# A two-helix minibinder against an Xre family regulator

The binder covers a varied surface on a DNA-binding Xre family transcriptional regulator from Actinomycetes: a hydrophobic helical patch, a neighbouring loop, and the strands and loops near both ends of the chain. The binder has 72 residues, folded into two helices joined by a short loop. Every structure and binding effect described here is a computational prediction, not a measurement.

Target sequence: MVELDYVWHLREIMAERGMFSTAELRPLLAARGVDLSPSQVYRLVVDKPERLSLRTLMALLDILGCAMHDLIEPLPARTVGE

Starting binder: MSEEQREFIERMEEFLRQLRRLLRRLREPYRIGEEGGASEEERASVYNLMENVEEWIREAEEILREERERAQ

Modelled complex:
């Protein structure tokens, strides 16, 4: 079976940084010029974003102090019966 | 060029390397998954991210080119 997906690690990394509320993320984004509604920030944390601006991506990496591969992890695909 | 400019260029260069690496990691499993095993929703999600990453790469390349010109 081939699994074709990726993992969005934002909530996990936030927890590692002691950030347990999505409400904590919103002002940090705003300080970097990214103005998202509370519901947009919530969805960003709990779901894979449908559309993400470069500015938002860079702000998240700066806030979290992590590399891109920490935040976005492609899942490897494997063919059955190679 | 100023130290601020140099640090920005270096960060953008590293960021661009990370974007290109991400794109490569997405393309291989997508190609393999076209034969089957991946749901329609999973394929659409990865394809959407691949398009977004390609856009990010183009934007980052433009930003970097402009900054390098200003540093001359």

At the outset, the binder's Phe15 and Trp56 lie on the helical patch around target Leu54 and Leu57. Helix 1 continues past target Met68 and Pro74, while helix 2 meets target Leu4, Asp5 and Tyr6. Each candidate edits the running best, initially the starting binder, and is compared with it. Edited positions always belong to the binder.

## Helix 1 and the target's C-terminal stretch

Would Leu22Ile, Leu26Tyr and Glu42Leu together be expected to make the binder better?

Result: Probably not; it looks far worse. Beforehand, Leu22 rests against target Met68, Ile72 and Pro74, Leu26 also meets Pro74, and Glu42 grazes target Leu4. The candidate cannot be placed reliably on the target. Reshaping both leucines may spoil their fit, but no single edit can be blamed.

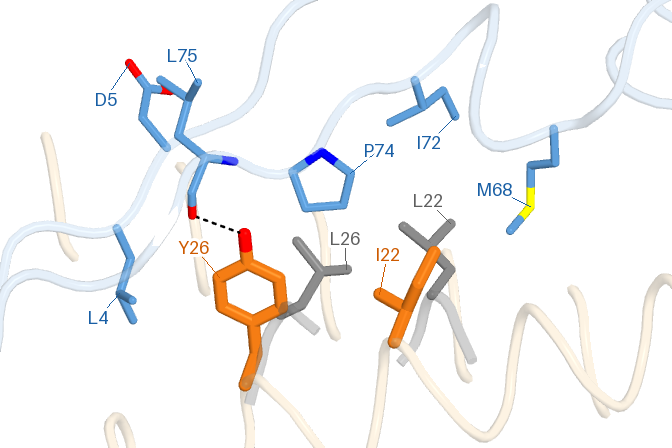
Leu26Tyr and Leu22Ile near target Met68, Ile72 and Pro74, with old side chains in gray, new ones in orange and target residues in blue. The close-ups each come from a single predicted structure, whose polar contacts are dashed; the description keeps to bonds found in a majority of the models.

Is predicted binding preserved, improved or reduced following Pro29Val?

Result: Improved. Pro29 only brushes target Leu4, Leu75 and Ala77, whereas valine settles against Leu4. Binder Ser45 also gains hydrogen bonds to target Asp5 and Lys48. Valine plausibly helps by adding hydrophobic contact and restoring the backbone NH that proline denies a helix. The edit is carried forward.

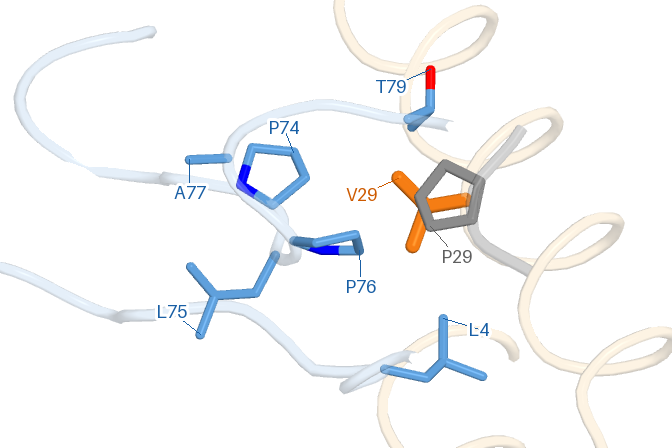
Pro29Val with target Leu4, Leu75 and Ala77.

Is Leu19Ile a predicted gain, loss or neutral change for binding?

Result: Neutral. Isoleucine touches target Met68 just as leucine does. Binder Phe15 loses contact with target Leu54, Leu57 and Met68, yet this brings no evident penalty. Leu19 stays.

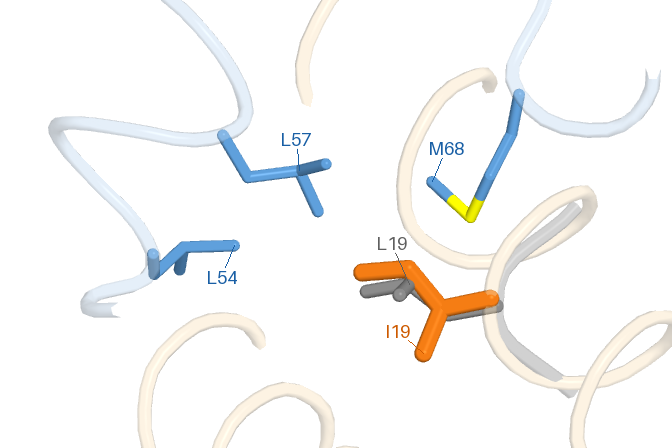
Leu19Ile with target Leu54, Leu57 and Met68.

How does Leu26Met affect the computed favourability of binding?

Result: It goes down. Methionine still reaches target Pro74, but binder Ser45 loses its hydrogen bond to target Lys48. A long, flexible side chain may suit the proline ring less well than a compact, branched one, though the contacts do not establish this. Leu26 stays.

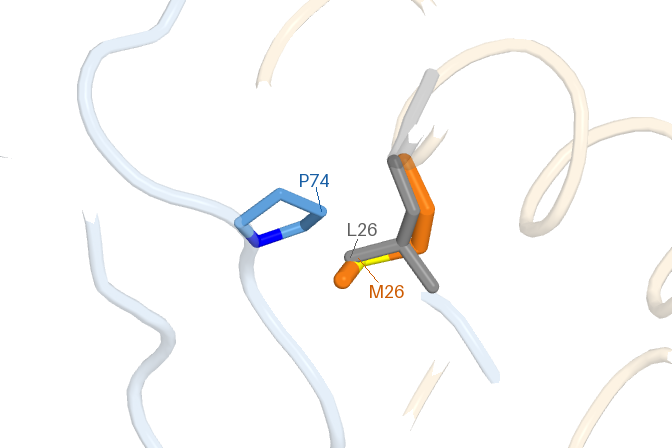
Leu26Met beside target Pro74.

## Helix 2 and the target's loops

Is the Asn48Leu candidate predicted to bind less well than the running best?

Result: No, about as well. Binder Asn48 hydrogen-bonds to the backbone of target Glu50, while leucine finds no lasting partner. Binder Ala38 also leaves target Leu4, and Ser45 loses its bond to target Lys48. The Glu50 bond appears dispensable, perhaps because water can replace it. The edit is not kept.

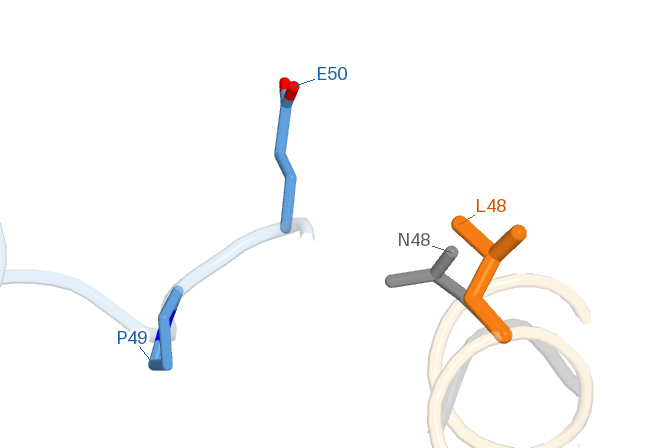
Asn48Leu near target Pro49 and Glu50.

Would Ser45Phe be expected to make the binder better?

Result: Probably not; it looks far worse. Serine's hydrogen bonds to target Asp5 and Lys48 give way to a glancing contact with target Tyr6, and binder Val46 loses touch with Asp5. A large nonpolar ring probably fits poorly between these charged groups and offers them no polar partner. The edit is dropped.

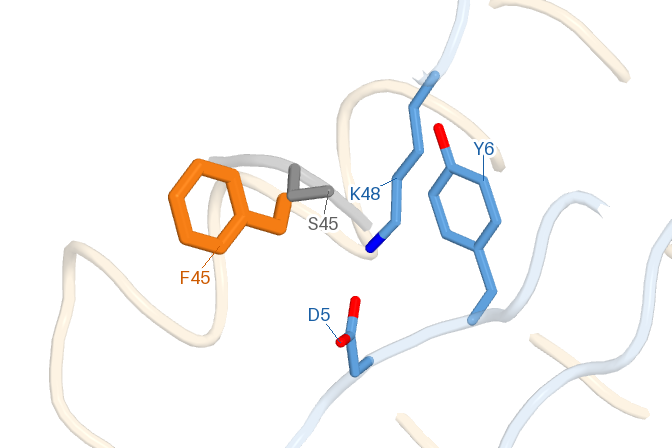
Ser45Phe with target Asp5, Tyr6 and Lys48.

Back on helix 1, does Leu26Val preserve, improve or reduce predicted binding?

Result: It preserves it. Valine maintains the contact with target Pro74, and binder Leu49 picks up target Ile72. Set beside the methionine result, this suggests that a compact, branched hydrophobic residue is enough here. With no clear gain, Leu26 remains.

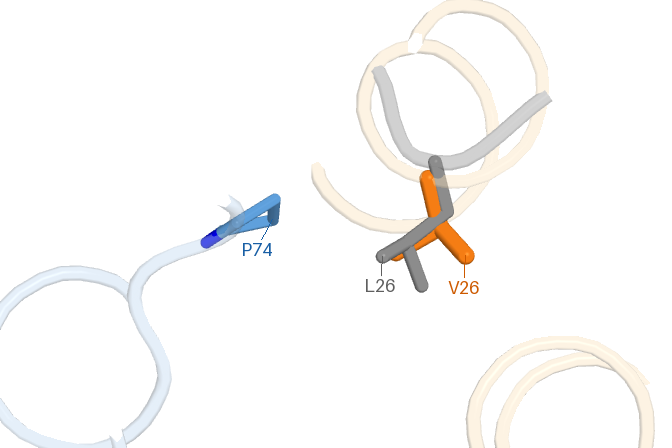
Leu26Val beside target Pro74.

Does Ser45Asn count as a gain, a loss or neutral for modelled binding?

Result: Gain. Asparagine retains the hydrogen bond to target Asp5 but gives up the one to target Lys48, so extra bonding cannot explain the improvement. Its small, neutral amide may simply fit this polar site better. Asn45 joins Val29 in the running best.

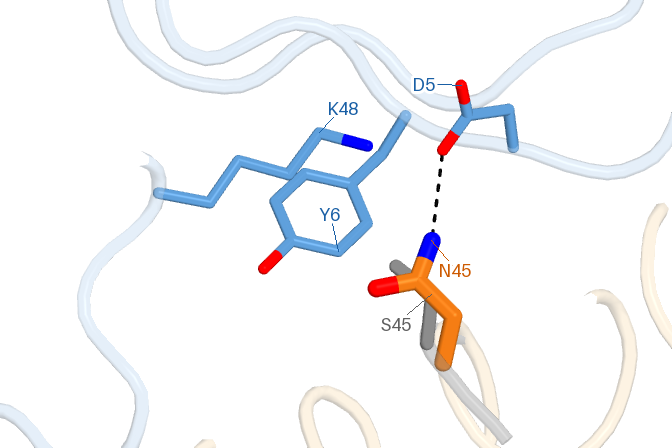
Ser45Asn with target Asp5, Tyr6 and Lys48.

What happens to the predicted favourability of binding with Glu40Pro?

Result: It goes down. Neither residue makes a lasting target contact from this position at the start of helix 2, but nearby binder Glu42 loses its contact with target Leu4. Proline's rigid backbone may shift the first turn of the helix, an indirect effect. Glu40 stays.

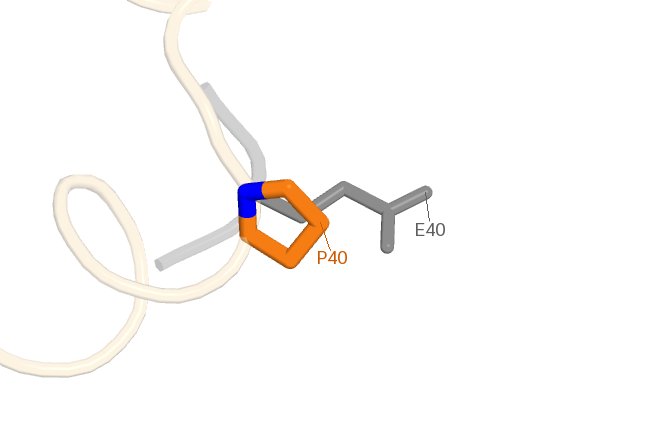
Glu40Pro, with no target residue close enough to be drawn.

## The inner face and edge of helix 1

Is the Leu19Ala candidate expected to bind less well than the running best?

Result: No, about as well. Even alanine touches target Met68. Binder Gln18 gains a contact with target Ala67, while Asn45 loses its hydrogen bond to target Asp5. Since leucine, isoleucine and alanine fare alike, bulk seems to matter little at position 19. The running best is unchanged.

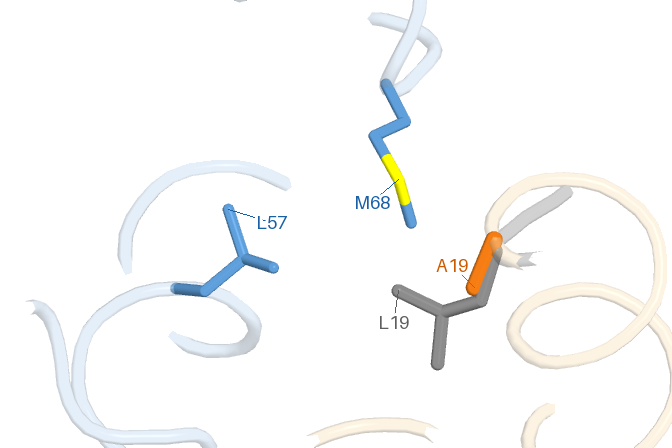
Leu19Ala with target Leu57 and Met68.

Would Ile32Phe be predicted to make the binder better?

Result: Probably not; it looks worse. In the running best, Ile32 only skims target Val2, whereas phenylalanine lies against target Leu4 and Pro76. The added contact does not explain the decline, although a rigid aromatic ring may be awkward to accommodate here. Ile32 stays.

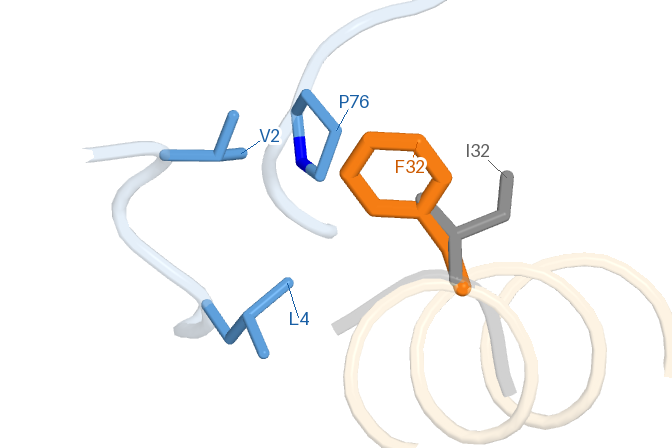
Ile32Phe with target Val2, Leu4 and Pro76.

Is computed binding preserved, improved or reduced after Arg25Lys?

Result: Preserved. Both residues lean on target Pro74, and lysine adds a hydrogen bond to the backbone of target Ala77 without a clear benefit. Each has a long aliphatic stem and a positive tip, which probably makes them interchangeable here. Arg25 is retained.

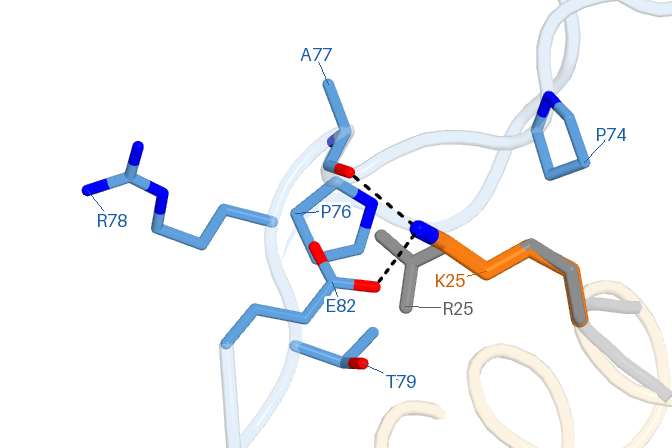
Arg25Lys near target Pro74, Ala77 and Arg78.

For predicted binding, is Glu28Tyr a gain, a loss or neutral?

Result: Loss. Glu28 forms a salt bridge with target Arg78, and tyrosine makes no persistent contact in its place. Removing the charge pair is the likeliest cause. Glu28 stays.

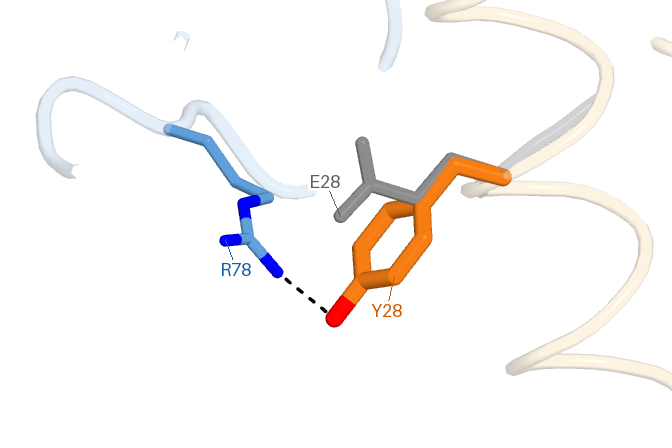
Glu28Tyr beside target Arg78.

## Both helices and the target's N-terminal strand

How do Glu28Val, Gly33Lys and Asn45Arg together affect the modelled favourability of binding?

Result: It goes down sharply. Val28 gives up the salt bridge to target Arg78. Arg45 trades the hydrogen bond with target Asp5 for a position near the like charge of target Lys48. Where Gly33 hardly reaches target Val2 and Leu4, Lys33 contacts Leu4 and hydrogen-bonds to its backbone. Binder Val29 gains Asp5, but Ala38, Glu42 and Val46 all lose Leu4. Repulsion, the missing salt bridge and disturbed packing could each contribute. None of the edits is kept.

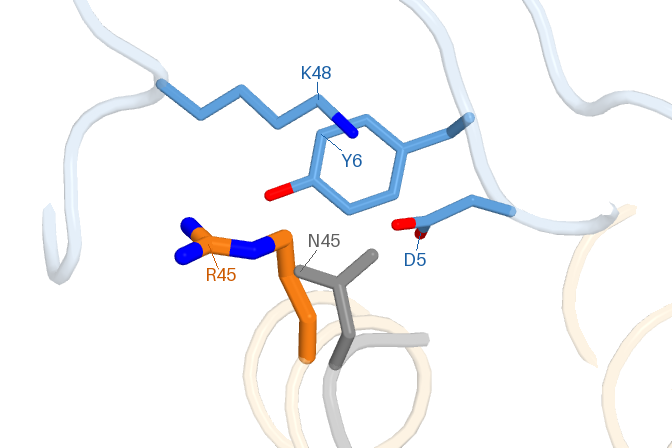
Asn45Arg with target Asp5, Tyr6 and Lys48.

Is a candidate with Gln18Trp, Arg25Tyr and Asn48Trp predicted to bind less well than the running best?

Result: Yes, far less well. Originally Gln18 touches target Met68 and hydrogen-bonds to its backbone, Arg25 meets target Pro74, and Asn48 bonds to the backbone of target Glu50. With aromatic rings at these positions, no trustworthy binding arrangement emerges. Crowding is plausible, but the edits cannot be judged separately. All are discarded.

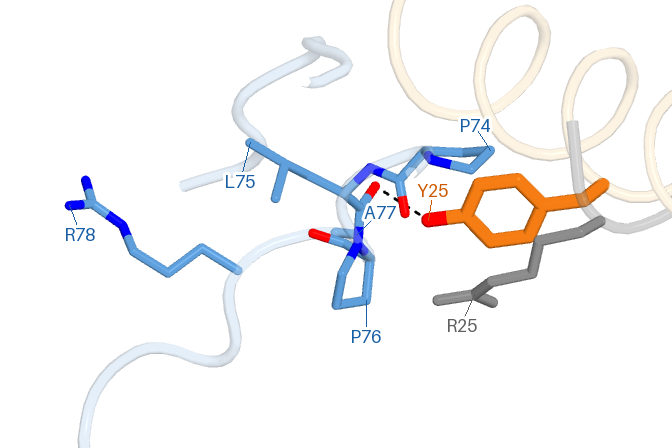
Arg25Tyr beside the target stretch from Pro74 to Arg78.

Would Gln18Ala, Ile32Leu and Gly36Leu together be expected to make the binder better?

Result: Probably not; it looks unchanged. Ala18 still touches target Met68 but loses the backbone hydrogen bond. Ile32 and Gly36 only graze target Val2, whereas Leu32 meets target Leu4 and Pro76, and Leu36 rests on Val2. Binder Asn45 gains packing against target Asp5, while Ala38, Glu42 and Val46 lose Leu4. The gains and losses may cancel, and the running best stands.

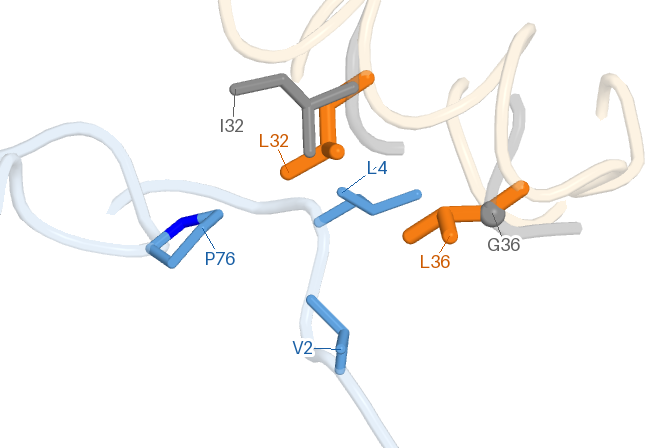
Ile32Leu and Gly36Leu with target Val2, Leu4 and Pro76.

Is predicted binding preserved, improved or reduced following Gly36Leu, Glu42Ser and Arg43Met?

Result: Improved. Leu36 makes a firm contact with target Val2, which glycine scarcely reaches. Ser42 keeps glutamate's contact with target Leu4, adds a hydrogen bond to its backbone, and both touches and hydrogen-bonds to target Glu3. Met43 lies against Leu4, as arginine does.

Nearby, binder Ala38 gains Val2, and Ser39 forms a backbone-to-backbone hydrogen bond with Val2 and another bond to Glu3. Target Asp5 loses its hydrogen bond to Asn45 and its contact with Val46. A small, uncharged residue at position 42 may let the acidic strand approach more closely, but the credit belongs to the edits as a group. All three are carried forward.

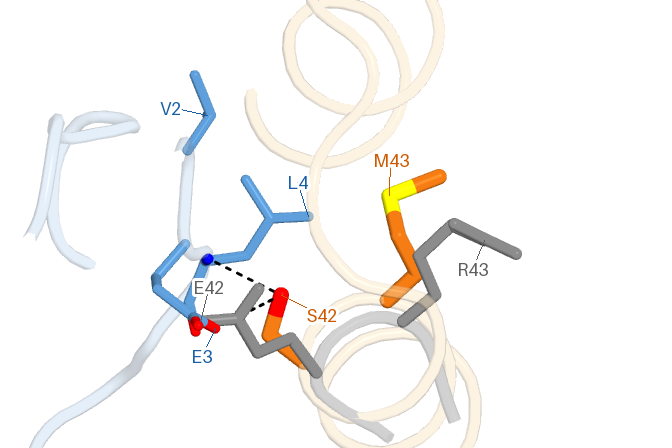
Glu42Ser and Arg43Met with target Val2, Glu3 and Leu4.

## What this target wants from a binder

The best design overall carries Pro29Val, Gly36Leu, Glu42Ser, Arg43Met and Ser45Asn. It is predicted to bind far better than the starting binder, and its interface is modelled with confidence.

Final binder: MSEEQREFIERMEEFLRQLRRLLRRLREVYRIGEELGASEESMANVYNLMENVEEWIREAEEILREERERAQ

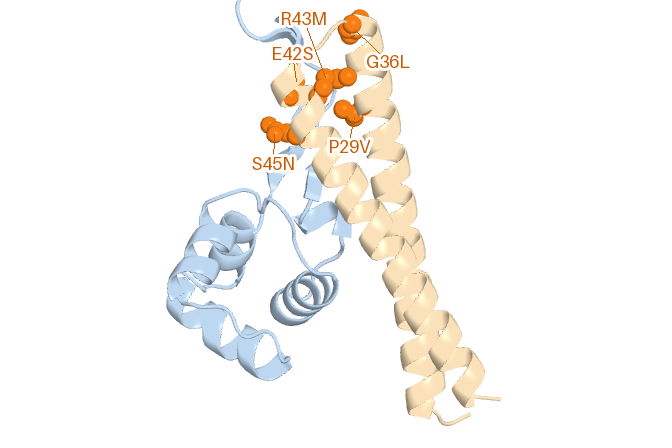
The whole final complex, with the target in pale blue, the binder in pale orange and side chains that differ from the start as orange spheres.

The predictions favor a hydrophobic centre. Binder Phe15 covers target Leu54, Leu57, Met58, Leu61 and Met68, while Trp56 meets target Leu52, Leu54, Leu57 and Ile72 and bonds to the Leu52 backbone. Leu22 spans target Met68, Ile72 and Pro74. These roles rest on modelled contacts, since none of these residues is edited alone. Against target Pro74, position 26 does better with leucine or valine than with methionine, and position 25 accepts arginine or lysine. Position 19 tolerates small or medium aliphatic residues.

The predicted gains cluster around the target's N-terminal end. They favor valine at binder position 29 against target Leu4, and the combination of Leu36, Ser42 and Met43, which pairs nonpolar contact on target Val2 and Leu4 with hydrogen bonds to Glu3 and the backbone. Position 45 prefers a small, neutral polar residue, with asparagine the best tried. Glutamate is worth keeping at position 28, although its salt bridge to target Arg78 is not among the final design's main contacts.

The predictions argue against proline at binder positions 29 and 40, and against aromatic rings at 28, 32 and 45. With less certainty, they also discourage a positive charge near target Lys48 and several bulky replacements at once. An added contact or hydrogen bond does not by itself improve predicted binding; the side chain also has to suit the shape and charge of its surroundings.